Student: The target's only tryptophan lies within the patch this nanobody covers, among strand, loop and helix residues. Before asking what suits that patch, I'll set out the two chains. The target is an mRNA interferase of the RelE/StbE family, from Halanaerobiales:
MKLKFHPEVKNDIDNLDGSVKPRLKSTLNKIKRSPELGKPLGNKSGIDLSGCLKIYFYRKKYRVVYQIMNEEEVMVWSVGKREDQVVYISAYKRILEKGR
The starting nanobody, numbered straight along the chain as shown, is:
EVQLVESGGGLVQPGGSLRLSCAASGFRVLYRRIAWFRQAPGKEREFVAESRLKYSPTYGASVVGRFTMSRDDSKNTVYLQMNSLRAEDTAVYYCAAGDNSPFSKDYEYWGQGTLVTVSS

A model of the two together, with the target as the first chain:
Amino acid sequence: MKLKFHPEVKNDIDNLDGSVKPRLKSTLNKIKRSPELGKPLGNKSGIDLSGCLKIYFYRKKYRVVYQIMNEEEVMVWSVGKREDQVVYISAYKRILEKGR
Amino acid sequence: EVQLVESGGGLVQPGGSLRLSCAASGFRVLYRRIAWFRQAPGKEREFVAESRLKYSPTYGASVVGRFTMSRDDSKNTVYLQMNSLRAEDTAVYYCAAGDNSPFSKDYEYWGQGTLVTVSS
Repeated sequence: MKLKFHPEVKNDIDNLDGSVKPRLKSTLNKIKRSPELGKPLGNKSGIDLSGCLKIYFYRKKYRVVYQIMNEEEVMVWSVGKREDQVVYISAYKRILEKGR
Repeated sequence: EVQLVESGGGLVQPGGSLRLSCAASGFRVLYRRIAWFRQAPGKEREFVAESRLKYSPTYGASVVGRFTMSRDDSKNTVYLQMNSLRAEDTAVYYCAAGDNSPFSKDYEYWGQGTLVTVSS
């Protein structure tokens, strides 16, 4: 599987502490090998992430929001802290911008 | 080579049941949006059901509660269980596969169809 990233994910990654970045790298490799292991997202309070998956990392304090496009490609929409709804809002906005 | 092959169609009495299968090759149903459509003579193609990885299937209003879609990812096959069949369910049933991308609503691959006839 090939990972593609929304351009703004660079900022998501740059905002992570240096100690978190190696764990993100490991998690991204897991997604490349077995993207189906993520947990599905849905429509919650008007934020519709149906079709997206999430996977937690770093003691479940962080998560990656991504989408399996087909058998060749996975799109990473956002990365952020688990307790922060910004990760879902960011993914939703990025999907809407690309989907127009 | 990508192929979708439907099977299980046939003649059935009203109130009866049929199970359709859609066997895929050249791609993995696990990573695709898979749908059933149907088309009766002289009518537009009608959405029947759709399945995605880890989501409950969605159904057309005319079949909800009577039809059940399922997947067997290990056999690369999708099923449509049709119960309480009616004369208006008579149609050619098609399996279709599309990308999971939020940017596309199209189905790239289609099967040849399998005929279902509901008649006394």

Tutor: That tryptophan is W77. Everything we discuss is computed, not measured: the structures are models, and each effect on binding comes from how a structure predictor scores the interface. In the starting model, CDR1 of the binder faces the target's E36, N70 and E71, CDR2 covers the loops around P40 and S50, and CDR3 runs along the strand Q67 to M69 and reaches W77. The starting nanobody is our first template, and a swap is kept only if it is predicted to beat the template it was made on.

Student: Round 1 is F27Y, in CDR1. Does it tighten or loosen binding to the target?

Tutor: Loosened, by the model's reckoning, and plainly so; the template stays. The binder's F27 only grazes the target's E71, and Y27 has no clearly modelled position. The swap adds one hydroxyl to an aromatic ring, and the contacts don't explain why that should cost anything.

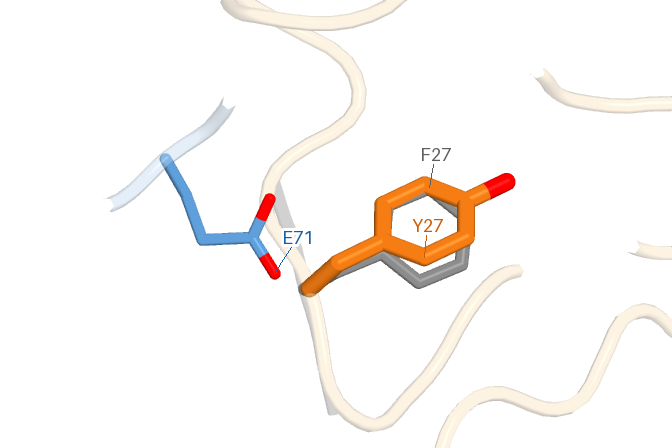
F27Y in close-up, with the old side chain in gray, the new one in orange and the target's E71 in blue. Each close-up shows one of several predicted models, with close polar atoms joined by dashes; the discussion ignores those that don't recur across predictions.

Student: Round 2 is D99G, in CDR3. How does it compare with the template?

Tutor: It probably underperforms by a large margin, so the template is unchanged. The binder's D99 hydrogen-bonds to the target's N70. Glycine has no side chain to make that bond, which may be much of the loss, though the variant's own placement is uncertain.

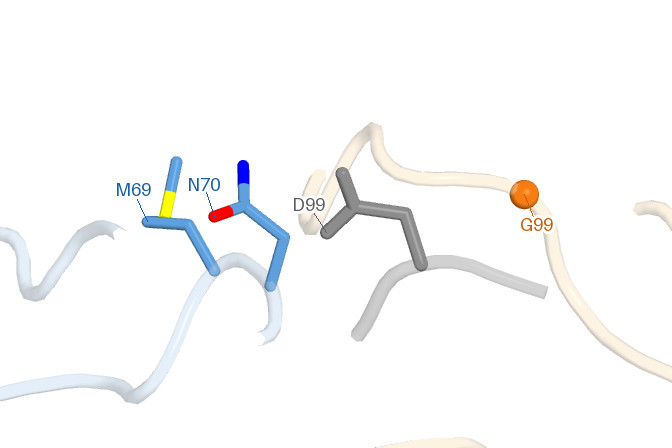
D99G in close-up, with the target's M69 and N70.

Student: Round 3 pairs R32K in CDR1 with N100Q in CDR3. Is the double variant worse than the template?

Tutor: Yes, it is predicted to be far worse, and neither swap is kept. R32 forms a salt bridge with the target's E71 and packs on N70. N100 bonds through its own backbone to Q67 and M69, and through its side chain to the backbone of I68, while packing on M69. Both replacements keep the general chemistry, positive for positive and amide for amide, so the exact size of these side chains may matter. The pair can't say which swap does the harm.

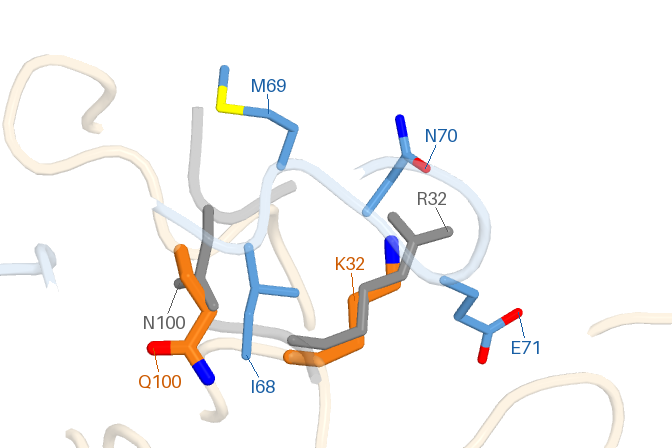
R32K and N100Q in close-up, with the target's I68, M69, N70 and E71.

Student: Round 4 is N100S alone. Does it improve binding, or is it a liability?

Tutor: It's a predicted liability, a plain one, and the template stays. This time N100 is isolated. Serine is still polar but shorter, so it may not replace the asparagine side chain's bond to the backbone of the target's I68. The new residue isn't placed well enough to check.

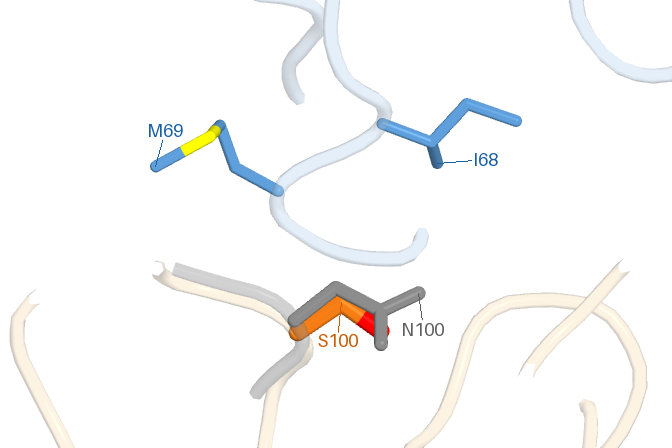
N100S in close-up, with the target's I68 and M69.

Student: Round 5 is F103K, further along CDR3. What verdict does it get?

Tutor: Neutral; predicted binding is about flat, and the template is kept. The binder's F103 packs on the target's W77, K98 and G99, whereas K103 keeps only G99. Meanwhile the neighboring P102 picks up W77 and lets go of Q67. That new proline contact may offset the lost aromatic one. Either way, a phenylalanine doesn't look essential here.

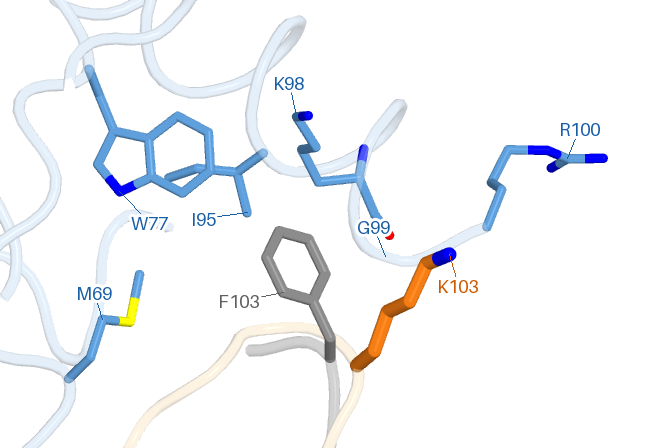
F103K in close-up, with the target's M69, W77, I95, K98, G99 and R100.

Student: Round 6 goes back to CDR1 with F27W and Y31E together. Affinity-enhancing, affinity-reducing or neutral?

Tutor: Affinity-reducing, and strongly, according to the prediction. The template doesn't change. F27 has little to lose, but Y31 touches the target's M1, P35, I68, N70 and E71 and hydrogen-bonds to E36. A glutamate there brings negative charge towards two acidic residues, E36 and E71, so repulsion is a likely contributor. F27W came along too, so the blame can't be assigned for certain.

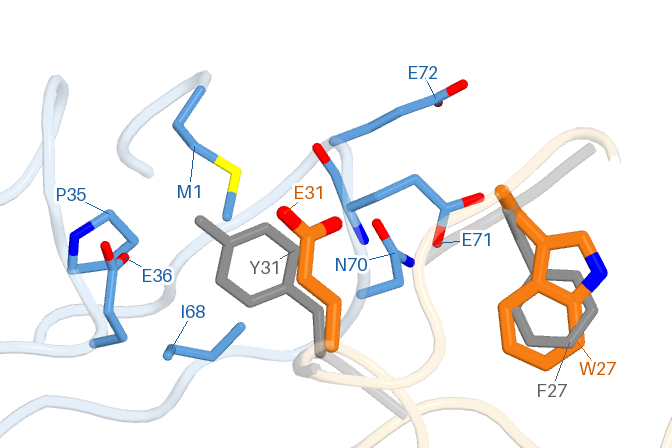
F27W and Y31E laid onto the earlier design's pose, with the target's M1, P35, E36, I68, N70, E71 and E72.

Student: Round 7 combines R32V in CDR1 with Y55N in CDR2. Tighter or looser?

Tutor: Much looser, by the look of the model, so both swaps are dropped. Valine carries no charge and can't keep R32's salt bridge to the target's E71. Y55 packs on P40, L41, S50 and G51, and its side chain bonds to the backbone of L41, G51 and C52; what N55 keeps of that is unclear. Two well-connected residues changed at once, so their shares can't be separated.

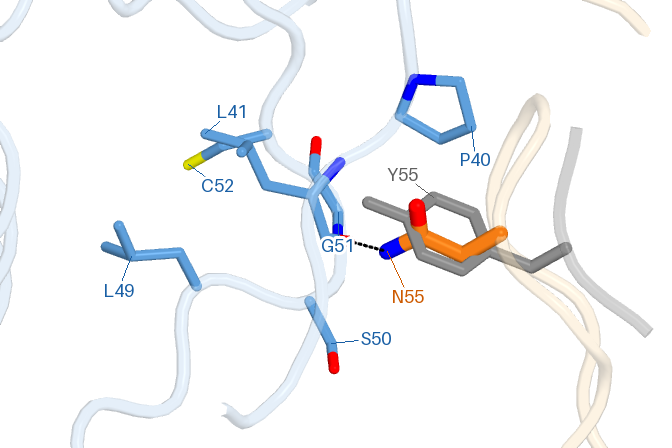
Y55N in close-up, with the target's P40, L41, L49, S50, G51 and C52.

Student: Round 8 is K54H, also in CDR2. How does it measure up to the template?

Tutor: It probably matches it, and the template stays put. K54 bonds through its side chain to the backbone of the target's E36 and G38 and packs on P40. H54 keeps the E36 bond and the P40 contact, loses G38 and adds packing on L53. One contact gained for one lost fits a level result, and lysine's full charge doesn't seem to be required.

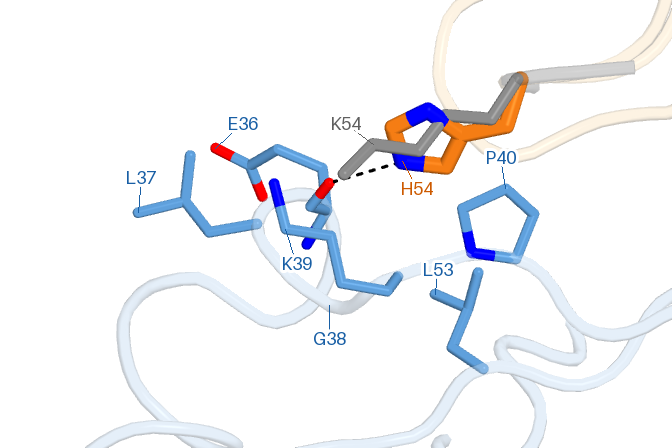
K54H in close-up, with the target's E36, L37, G38, K39, P40 and L53.

Student: Round 9 makes two neighboring swaps in CDR3, S101D and P102A. Is the variant worse than the template?

Tutor: Yes, it is predicted to be plainly worse, and the template holds. S101 only brushes the target's Q67 and M69, while P102 packs on Q67, M69 and I95. Alanine is smaller than proline and offers less surface to those residues, which may account for part of the loss. The new aspartate could contribute as well, and neither new residue is clearly placed.

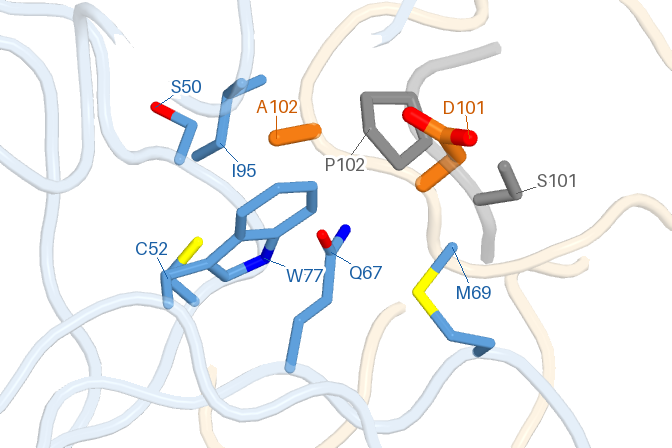
S101D and P102A in close-up, with the target's S50, C52, Q67, M69, W77 and I95.

Student: Round 10 puts leucine at two sites, R32L in CDR1 and F103L in CDR3. Improvement or liability?

Tutor: A large liability, on the model's scoring; neither leucine is kept. R32L removes the charge that pairs with the target's E71. F103L exchanges an aromatic ring for a smaller apolar chain beside W77, K98 and G99. Since F103K came out level, the R32 half looks the likelier culprit, but that is only an inference.

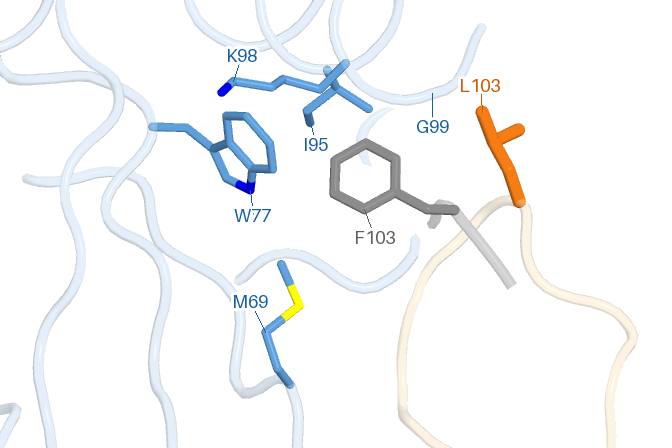
F103L laid onto the earlier design's pose, with the target's M69, W77, I95, K98 and G99.

Student: Round 11 is R32F in CDR1 with R52D in CDR2. What's the verdict?

Tutor: Unfavourable; predicted binding goes down a long way, and the template survives. Phenylalanine is large but uncharged, so size alone wouldn't restore the salt bridge to the target's E71. R52 hardly meets the target's S50 and G51, so its change to aspartate has less visible contact to lose. Still, the two came as a pair.

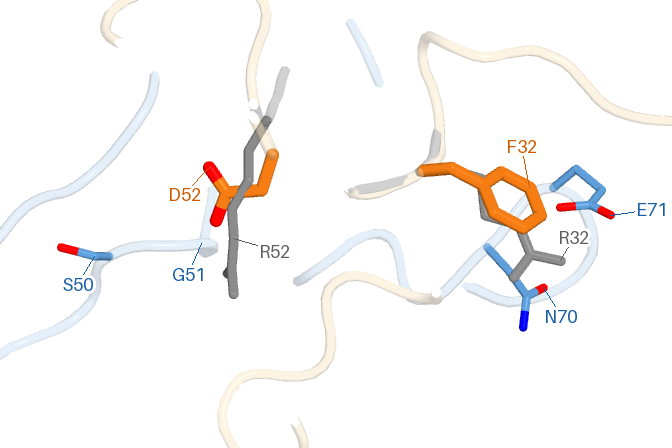
R32F and R52D laid onto the earlier design's pose, with the target's S50, G51, N70 and E71.

Student: Round 12 is N100Y with F103L, both in CDR3. How would you classify it?

Tutor: Affinity-reducing, by prediction, and plainly so. The template remains. Tyrosine is much bulkier than asparagine and has no amide, so it may not fit where N100's side chain bonds to the backbone of the target's I68. F103L may add to the loss, and the modelled positions are too vague to apportion it.

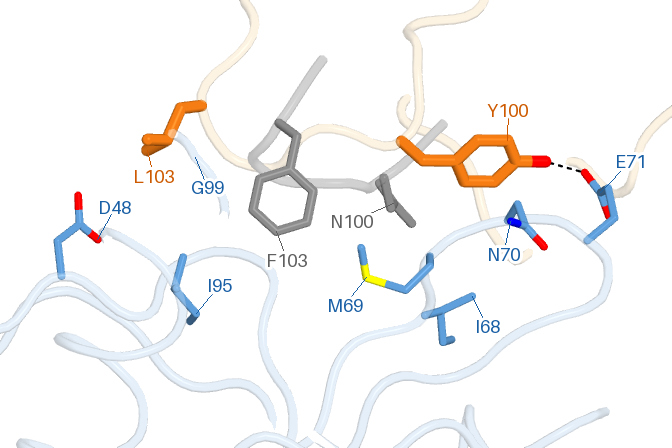
N100Y and F103L in close-up, with the target's D48, I68, M69, N70, E71, I95 and G99.

Student: Round 13 joins R32K in CDR1 to Y55R in CDR2. Is binding tightened or loosened?

Tutor: Loosened heavily, the model suggests, and both are discarded. Lysine keeps the positive charge at position 32, yet this is its second appearance in a sharply losing pair. Y55R replaces an aromatic ring with a long charged chain by the target's P40 and L41, which may suit those apolar neighbors less well. Neither effect is isolated.

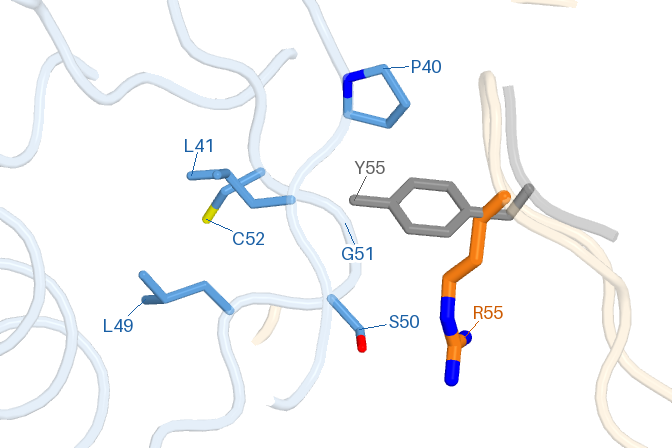
Y55R in close-up, with the target's P40, L41, L49, S50, G51 and C52.

Student: Round 14 is Y55A in CDR2 with F103G in CDR3. How does it compare with the template?

Tutor: It probably outperforms it, by a plain margin, so Y55A and F103G both carry forward into a new template. The contacts alone wouldn't suggest this: A55 has no steady hold on the target, all of Y55's bonds go, and P102 loses Q67. In return, G103 makes a backbone hydrogen bond to the target's D48. Perhaps two small residues let the loops settle better, but the pair doesn't show which swap helps.

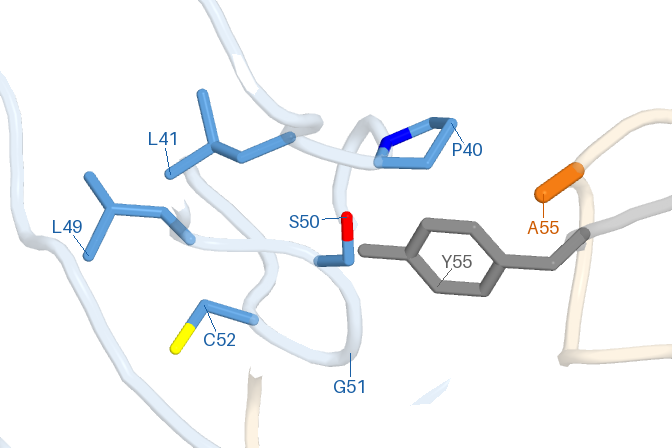
Y55A in close-up, with the target's P40, L41, L49, S50, G51 and C52.

Student: Round 15, on that new template, is R52I in CDR2 with P102V in CDR3. Is it worse?

Tutor: Yes, it is expected to be far worse, so the template from round 14 stays. There, P102 packs on the target's D48, L49, S50, C52 and I95; V102 keeps only I95. R52 packs on S50 and G51, and I52 keeps just G51. The shrunken contact around P102 is the more visible loss, though both swaps may count.

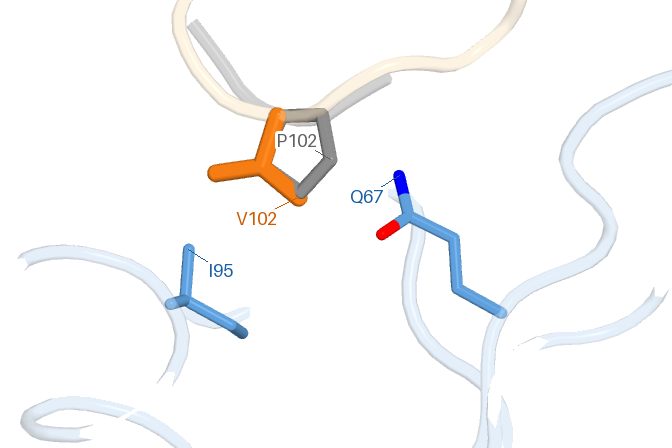
P102V, with the old binder laid onto the new pose, and the target's Q67 and I95.

Student: Round 16 is K54A, in CDR2. Does it improve binding, or is it a liability?

Tutor: It improves predicted binding, plainly, and K54A joins the template. Lysine's side-chain bonds to the backbone of the target's E36, L37 and G38 disappear. A54 instead packs on P40, G51 and L53 and pairs backbone to backbone with G51. Nearby, the binder's R52 gains a side-chain bond to the backbone of S50, and A55 now packs on S50. A small, apolar side chain may simply suit this spot beside P40 and L53.

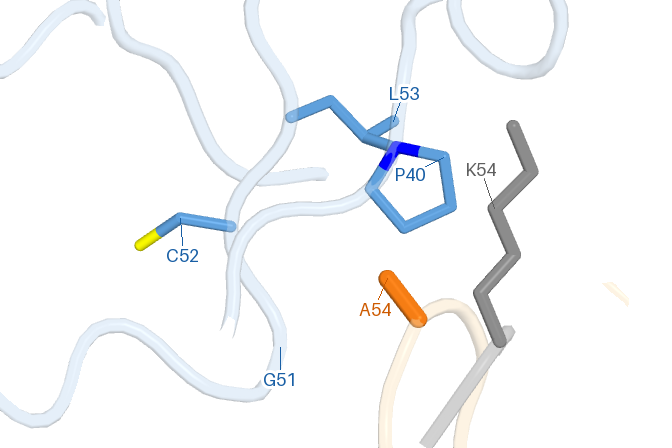
K54A, with the old binder laid onto the new pose, and the target's P40, G51, C52 and L53.

Student: Round 17 is D99S with S101E, both in CDR3. What verdict?

Tutor: Favourable; predicted binding goes up plainly, and both swaps enter the template. By now D99 only skims the target's M69 and N70, and S99 does the same. E101 packs on M69, which S101 merely grazed, perhaps because glutamate is longer. R32 loses its packing on N70 but keeps its salt bridge to E71. Credit belongs to the pair.

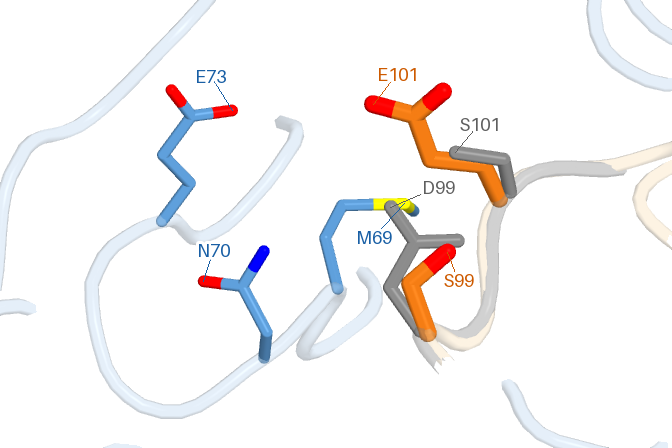
D99S and S101E in close-up, with the target's M69, N70 and E73.

Student: Round 18 is R32H in CDR1 with N100M in CDR3. Enhancing, reducing or neutral?

Tutor: Affinity-reducing, and by a large step, the model predicts; the template is untouched. H32 still packs on the target's E71 but loses the salt bridge, plausibly because histidine is a weaker positive charge than arginine. M100 packs on I68 and M69 and keeps the backbone pairing with M69, yet it loses the side-chain bond to I68's backbone. Y31 also lets go of N70. A new backbone bond from the binder's R28 to E71 evidently doesn't compensate.

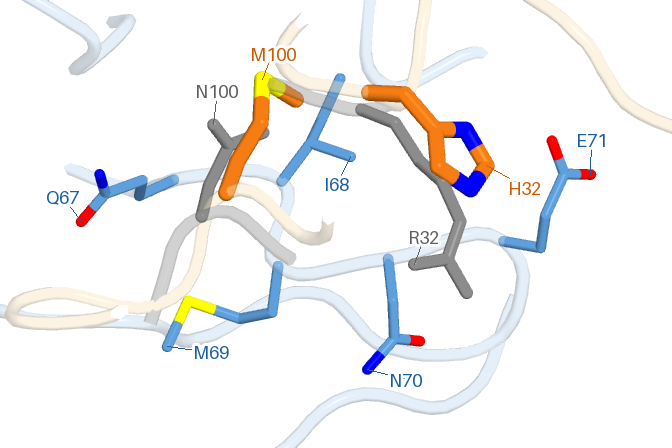
R32H and N100M in close-up, with the target's Q67, I68, M69, N70 and E71.

Student: Round 19 is R28D in CDR1 with N100S in CDR3. Tightened or loosened?

Tutor: Loosened, and badly, by the look of the prediction, so neither is kept. N100S already lost when tried alone on the starting template, which makes it a suspect again. R28 lies near the target's E36, so an aspartate there could add repulsion between like charges. The poses are too unsure to divide the blame.

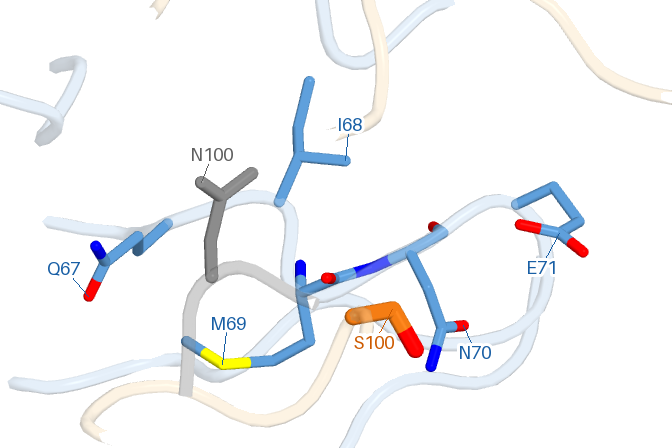
N100S laid onto the earlier design's pose, with the target's Q67, I68, M69, N70 and E71.

Student: Which design stands as the overall best, then?

Tutor: The template from round 17: the starting nanobody plus K54A, Y55A, D99S, S101E and F103G. It is predicted to bind far better than the start, with a confidently modelled interface, although whether it really binds is unknown. Its sequence is:
EVQLVESGGGLVQPGGSLRLSCAASGFRVLYRRIAWFRQAPGKEREFVAESRLAASPTYGASVVGRFTMSRDDSKNTVYLQMNSLRAEDTAVYYCAAGSNEPGSKDYEYWGQGTLVTVSS

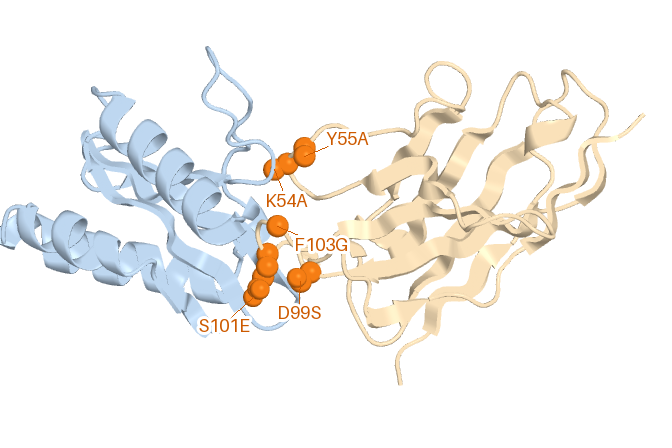
The whole final complex, with the target in pale blue, the binder in pale orange and the side chains that differ from the start as orange spheres.

Student: So what does this target want from a binder?

Tutor: At position 32 the predictions favor arginine, facing the target's E71. Lysine, valine, leucine, phenylalanine and histidine all sat in sharply losing variants, though always with a partner swap. At 100 they favor asparagine, whose side chain bonds to the backbone of I68 while its backbone pairs with M69. Serine failed there alone, and glutamine, tyrosine and methionine failed in pairs.

At 102, keep proline, which in the final model packs on M69, W77, I95 and K98; alanine and valine both came in losing pairs. At 31, keep tyrosine, which reaches E36 and several neighbors, and avoid acids near E36 and E71. L30 and L53 of the binder both pack on E36, but no swap tests them.

CDR2 seems to want small residues by P40, G51 and S50. Alanine at 54 is the clearest case, since it won alone where histidine only drew level. Alanine at 55 won alongside F103G, so its own share is open. Position 103 tolerates lysine and accepts glycine in that same winning pair, so an aromatic there isn't needed.

Serine at 99 and glutamate at 101 are favored together, while glycine at 99 lost heavily on the starting template and aspartate at 101 lost beside P102A. Leave F27 alone too, even though its contacts don't say why. Above all, a big side chain with many contacts isn't automatically worth keeping: Y55 had plenty, and the design predicted best does without it.